A surface that mixes greasy and charged side chains poses an awkward chemical problem for a binder. Covering the nonpolar groups favours association, but any polar group buried along with them loses its water and needs a new partner. The site examined here, on a beta-lactamase from Campylobacterales, was such a surface, formed by helices and loops bearing aromatic, acidic and amide side chains. The structures and effects described below are predictions from a structural model, plausible but never checked by experiment.

The target sequence, possibly a single domain of the protein, was: MLSEAIAFYNQNEFAKALPIFQKLANEKNSEAQFYLGMMYENGEGVFCNIETAKSWYRKASRGRNPDADFRLQSIDQKTNCRC

The starting design, a 63-residue minibinder, was: MSYFSAWLRRIARKIRSAKSPEERREAEEELREYMERIAPLDPRLAARELERAGLSGLALLLQ

Here is the predicted structure of the unmutated complex.
């Protein structure tokens, strides 16, 4: 399921990737949580929401996803939304 | 298996699939931000991840 969702995401098929990532993220999959963070940070398949993105990144960070830590540091220092 | 940055893979894909100079420039700015803010936090990991994503050459050019 994760690899299928990543393949959809990488092909910009965000509507197909989103429900799979949501299911896995609710099951505490830290990589799926990171992908949801990116989708909300960049408005990919969802309306951009920086606070929602941070929430998912924090969860992914608890699962030791290194990208999540770096994105949280970067987002906290941004002065404007990229949405 | 070792870590492979989803963020860098996203940047590489945007560069490969850019349909306009503006999209290309946006992806290059994201890579520049990574080099400036993220890579110094763990340079050996960053170098490895950049190589895996095929971004080492471009990263050097953008510095």

The binder met the target through its N-terminal loop and first two helices. Each mutant was compared with the parent sequence, meaning the best design at that point.

The first mutant combined F4H and I38F, and its predicted effect was negative. Binder F4, in the N-terminal loop, had made no lasting contact, while I38, in the second helix, had rested against target F70. The mutant could not be placed reliably on the target, and neither mutation could be blamed individually.

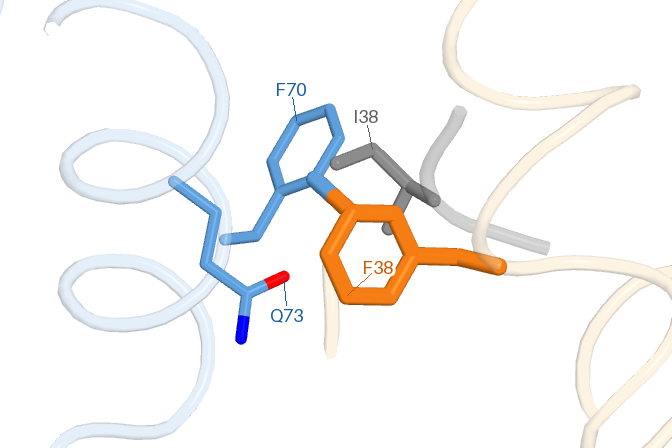
The binder's I38F mutation near target F70 and Q73, with the old side chain in gray, the new one in orange and target residues in blue. In every panel, a dashed line is a polar contact in that particular model; the text follows the consensus of the predictions, so the two can differ.

For A6L, the predicted effect was strongly negative. Binder A6, at the start of the first helix, had sat against target F34 and Y35, with its backbone hydrogen-bonded to target D67. Leucine left no dependable model of the complex, perhaps because its branched side chain needed more room than these rings allowed.

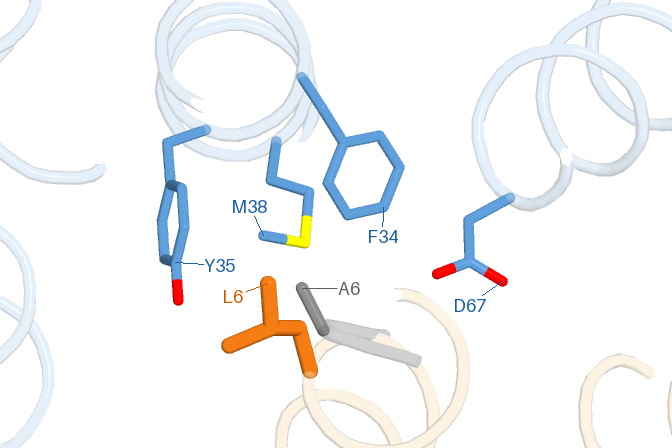
A6L beside target F34, Y35, M38 and D67.

R10H with R37L also had a large negative predicted effect. Binder R10, in the first helix, had formed a hydrogen bond to target N42 and a salt bridge with E44, whereas R37, in the second, had only grazed target Q73, S74 and Q77. The binding mode became uncertain. Histidine is shorter than arginine and mostly uncharged, making it the likelier culprit, although the pairing left this unproven.

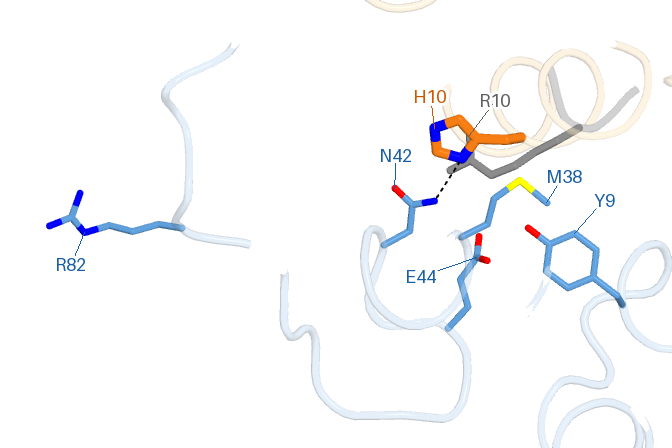
R10H with target Y9, M38, N42, E44 and R82.

On its own, F4H was sharply negative in the prediction. No convincing complex emerged, even though binder F4 had lacked a steady partner on the target. The contacts did not explain this result.

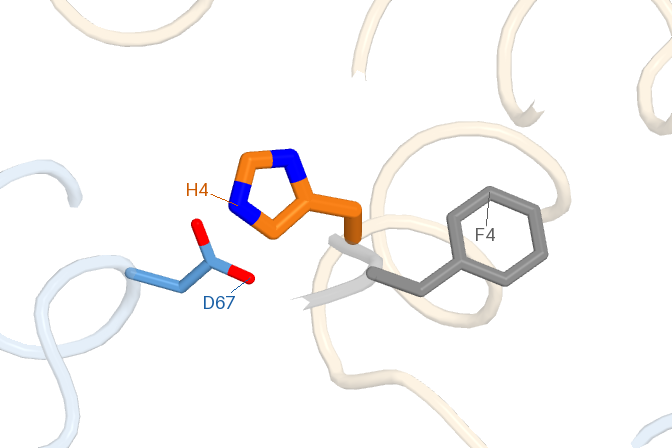
F4H near target D67.

Pairing E33Q with R37K produced a strongly negative predicted effect. In the binder's second helix, E33 had accepted a hydrogen bond from target S74, and R37 had brushed the nearby polar residues. Both mutations were conservative, yet the mutant found no well-defined position. Losing the carboxylate or the guanidinium group, or both, may have mattered.

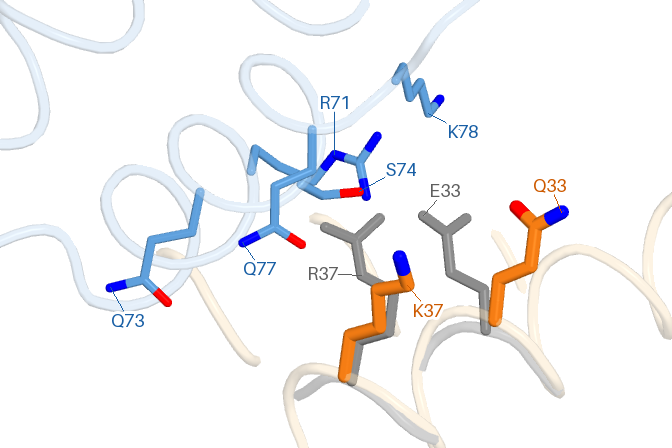
E33Q and R37K, laid onto the earlier design's pose, with target R71, Q73, S74, Q77 and K78.

The prediction for S5R was heavily negative. Binder S5, in the loop leading into the first helix, had donated a hydrogen bond to target D67, and with arginine the complex was no longer modelled reliably. An opposite charge might seem to suit aspartate, but this position probably needed the short reach of a hydroxyl.

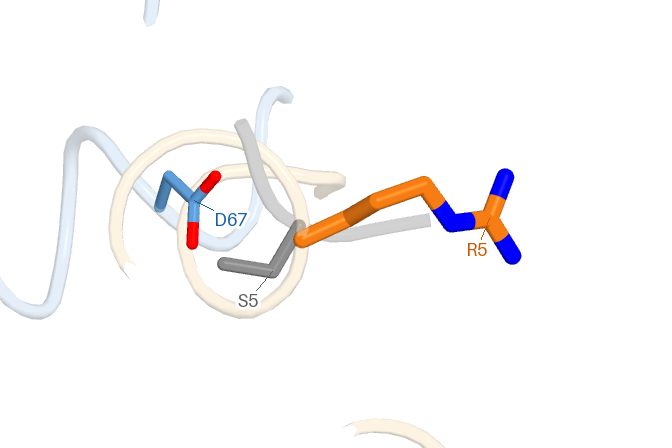
S5R, laid onto the earlier design's pose, beside target D67.

Y3V likewise carried a large negative predicted effect. In the same loop, binder Y3 had lain against target P66 and D67 and hydrogen-bonded to both the side chain and backbone of D67. Valine offers neither a broad ring nor a hydroxyl, which plausibly explained why no clear binding mode remained.

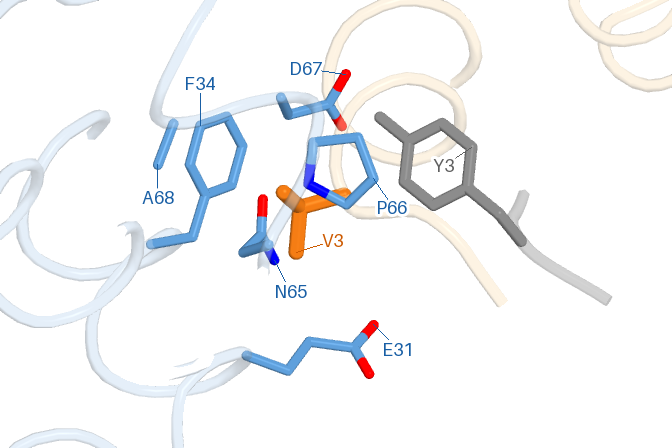
Y3V, laid onto the earlier design's pose, with target E31, F34, N65, P66, D67 and A68.

The charge reversals E29R and E36R were together predicted to have a negative effect. Neither glutamate, both in the binder's second helix, had engaged the target consistently, so direct contacts could not account for the uncertain placement that followed. Adding positive charge to an already arginine-rich binder may have unsettled it.

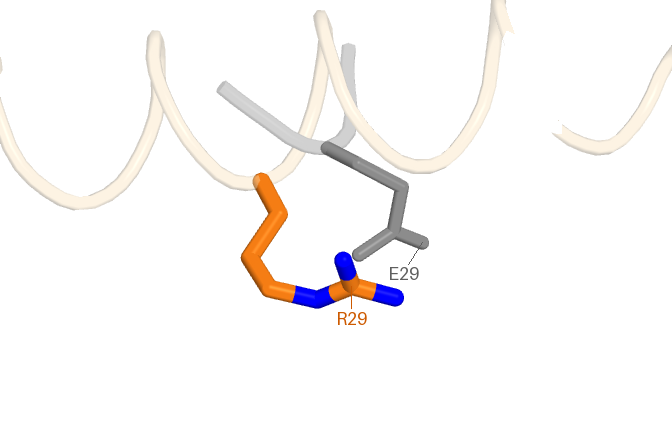
E29R, with no target residue close enough to be drawn.

A6P with P40A had a positive predicted effect and became the parent sequence. Binder P6 kept alanine's contacts with target F34 and Y35 and also reached M38, while position 40, in the second helix, stayed clear of the target. Proline has no amide hydrogen, and the backbone bond from position 6 to target D67 disappeared, as did that from binder W7. Binder R9 also lost its links to target E31 and Y35. In exchange, W7 gained contact with target E41 and F70, and binder E33 with F70.

Closer nonpolar packing may have outweighed these polar losses. Proline is compact and often suits the first turn of a helix, which could explain its contrast with leucine. However, removing a proline from the second helix might also have helped, and the two contributions were not separated.

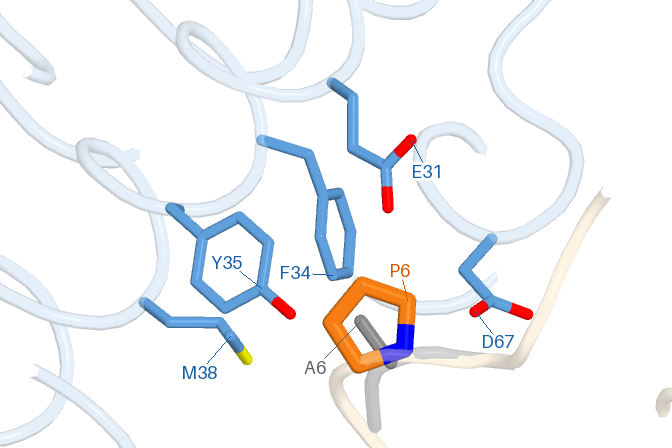
A6P among target E31, F34, Y35, M38 and D67.

In this new parent sequence, R10Q gave a strongly negative predicted effect. Glutamine can form hydrogen bonds, as binder R10 had with target N42, but cannot replace the salt bridge to E44. The absence of a trustworthy complex suggested that arginine's charge, length or both were needed.

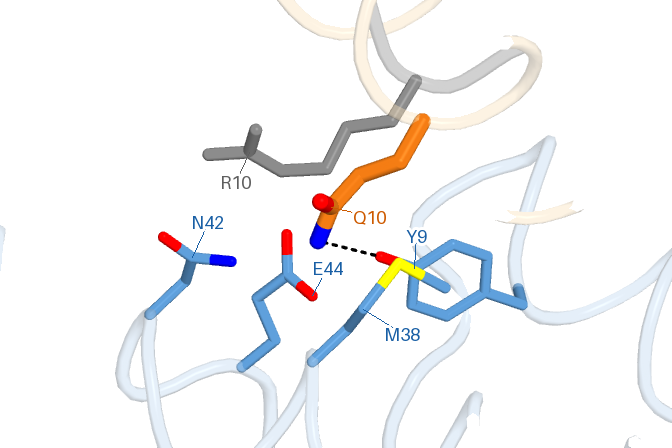
R10Q facing target Y9, M38, N42 and E44.

A large negative effect was also predicted for R10Y with Y34H. The first mutation again removed the partner of target N42 and E44, and the second put a smaller, more polar ring where binder Y34, in the second helix, had touched target F70. The mutant had no settled orientation. This agreed with the other losses of R10, so the cost of Y34H remained unknown.

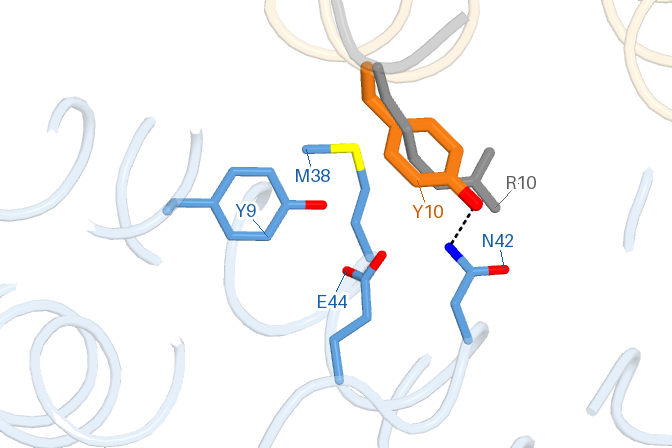
R10Y with target Y9, M38, N42 and E44.

The predicted effect of R37F was neutral, and the parent sequence was retained. Binder R37 had by now been lying against target F70 and hydrogen-bonding to Q73 and Q77. Phenylalanine gave up those bonds but touched target D69, F70 and Q73, while binder R10 and K14 came close to the like charge of target R82. The gains and losses apparently cancelled.

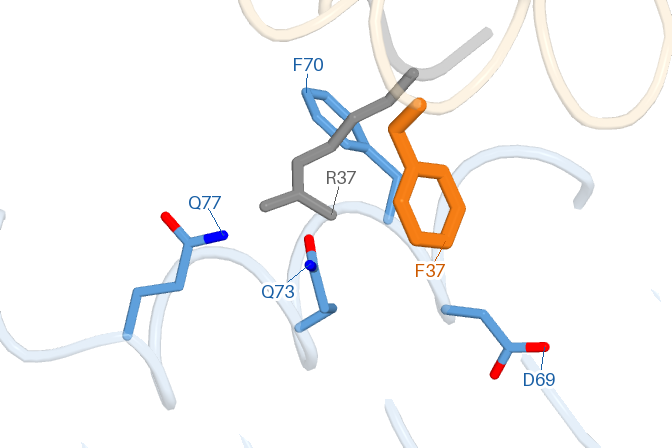
R37F beside target D69, F70, Q73 and Q77.

R13T combined with I38L was markedly negative in the prediction. Binder R13, in the first helix, had leaned on target N10 and hydrogen-bonded to it, and the much shorter threonine lost that contact. Leucine at binder position 38 no longer met target F70 and only skimmed P66 and D67. Either loss could have been responsible.

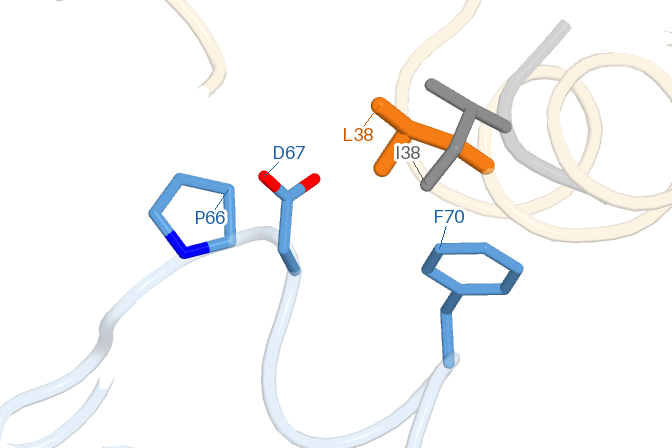
I38L near target P66, D67 and F70.

For I38F alone, the predicted effect was positive, and the mutation was carried forward. Binder F38 preserved isoleucine's contact with target F70 and extended to P66. Binder R37 also settled against target Q77, although W7 drew away from target E41. The broad ring probably bridged the proline and phenylalanine better than a branched aliphatic chain could. Its earlier failure had come alongside F4H and in a different parent sequence.

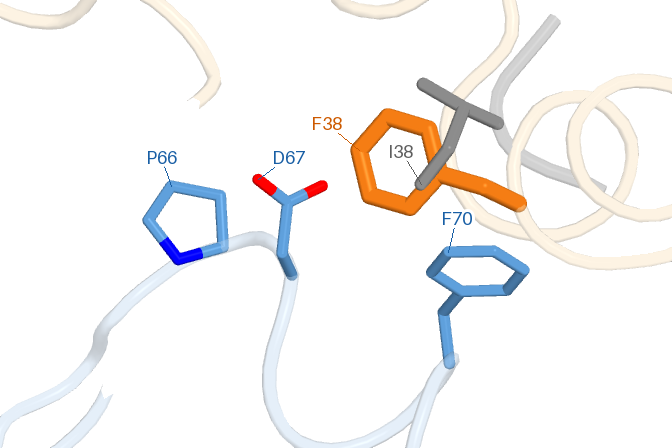
I38F with target P66, D67 and F70.

W7M had a strongly negative predicted effect. The indole of binder W7, in the first helix, had nestled among target F34, M38, F70 and R71, and with methionine no reliable complex was obtained. Hydrophobicity alone seemed insufficient, since a thin, flexible chain cannot fill the space of a flat double ring.

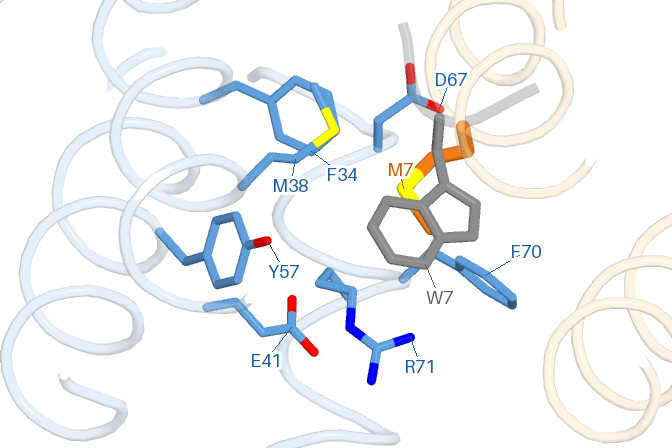
W7M among target F34, M38, E41, Y57, D67, F70 and R71.

With W7E, the prediction was again strongly negative. Glutamate might in principle have paired with target R71, but the binding mode was left unresolved. Like methionine, it lacked the bulk of the indole, and it would also have brought a charge into largely nonpolar surroundings.

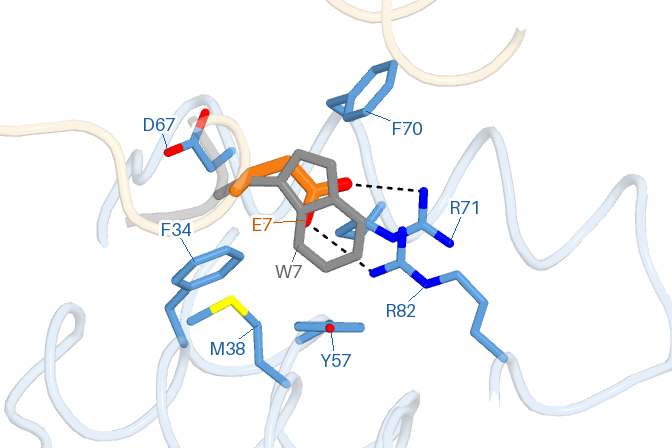
W7E among target F34, M38, Y57, D67, F70, R71 and R82.

The effect predicted for K14W was negative. Binder K14, in the first helix, had been near the like charge of target R82. Tryptophan lay against that arginine instead, and binder W7 regained target E41. These apparently favourable contacts did not explain the outcome, though a large hydrophobic group at the rim may have been poorly accommodated.

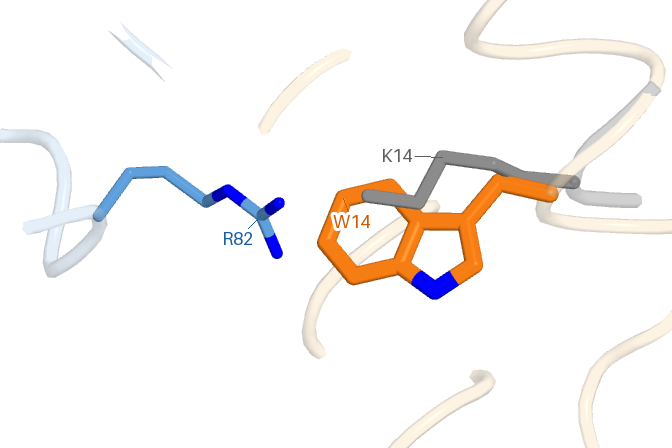
K14W beside target R82.

M1S with E49N yielded a positive predicted effect, and this mutant became the parent sequence. Neither position, one at the binder's N-terminus and the other in its third helix, held a steady contact before or after. Elsewhere, binder W7 gained target E41 and N42, and binder F38 gained target D67. The benefit was presumably indirect and could not be assigned to either mutation.

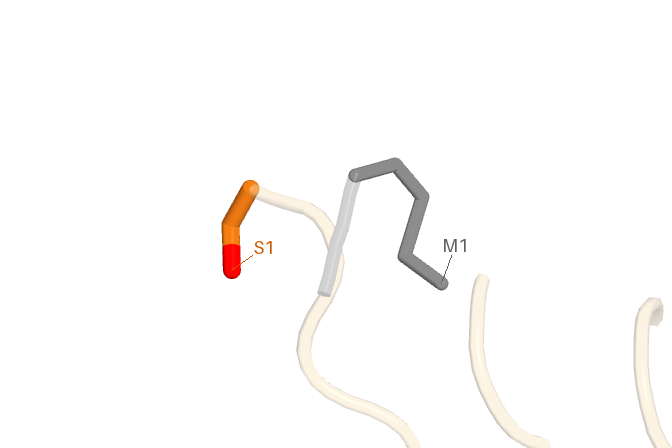
M1S, with the old binder laid onto the new pose and no target residue close enough to be drawn.

Combining F4H and R37F made no appreciable predicted difference, and neither was kept. Binder H4 just reached target E31, while F37 traded arginine's contacts with target S74 and Q77 for D69 and Q73, keeping F70. Binder W7 lost target N42, and F38 lost target P66 and D67. That F4H was tolerated here suggested that its earlier cost depended on the surrounding sequence.

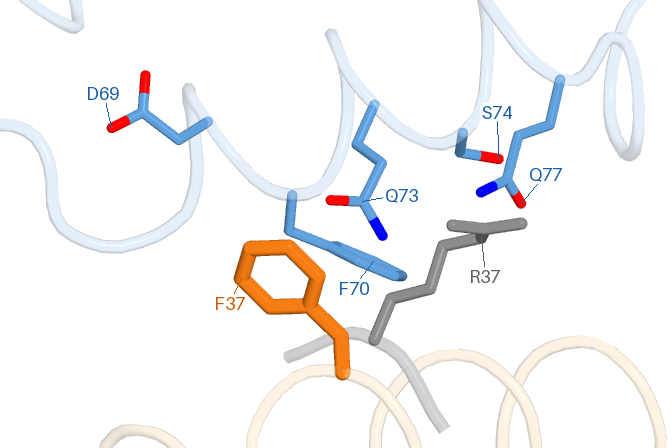
R37F with target D69, F70, Q73, S74 and Q77.

The best design overall carried M1S, A6P, I38F, P40A and E49N. It was predicted to be far better than the starting design, with a confidently modelled interface, and its sequence was: SSYFSPWLRRIARKIRSAKSPEERREAEEELREYMERFAALDPRLAARNLERAGLSGLALLLQ

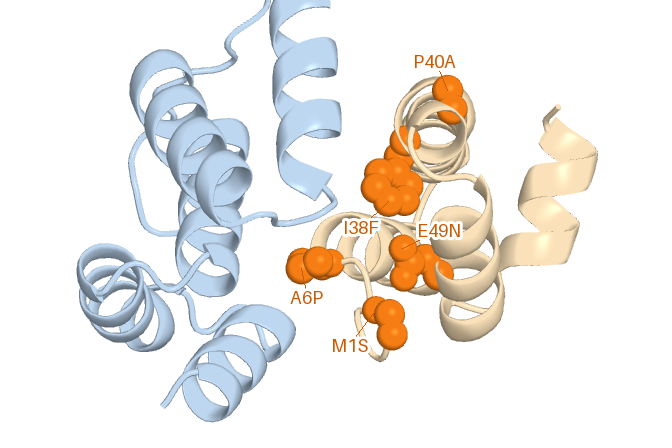
The final complex, with the target in pale blue, the binder in pale orange and side chains that differ from the start as orange spheres.

The predictions favoured a nonpolar centre closely matched in shape. This meant tryptophan at binder position 7 among target F34, M38, F70 and R71, a compact residue such as proline at 6 against target F34, Y35 and M38, and phenylalanine at 38 spanning target P66 and F70. Binder Y34, R37 and L41 further covered target F70, with phenylalanine an equal alternative at 37, and binder L45 met target P66.

Around this centre, the predictions favoured polar partners of the right reach: the hydroxyls of binder Y3 and S5 for target D67, and arginine at binder position 10 for target N42 and E44. Binder R13 with target N10, and binder E33 with target R71 and S74, also appeared worth keeping, although each was mutated only as part of a pair. The changes to avoid were a long side chain at binder position 5, a bulky branched one at 6, tryptophan at 14, and any loss of the aromatic rings at 3 and 7 or of the arginine at 10.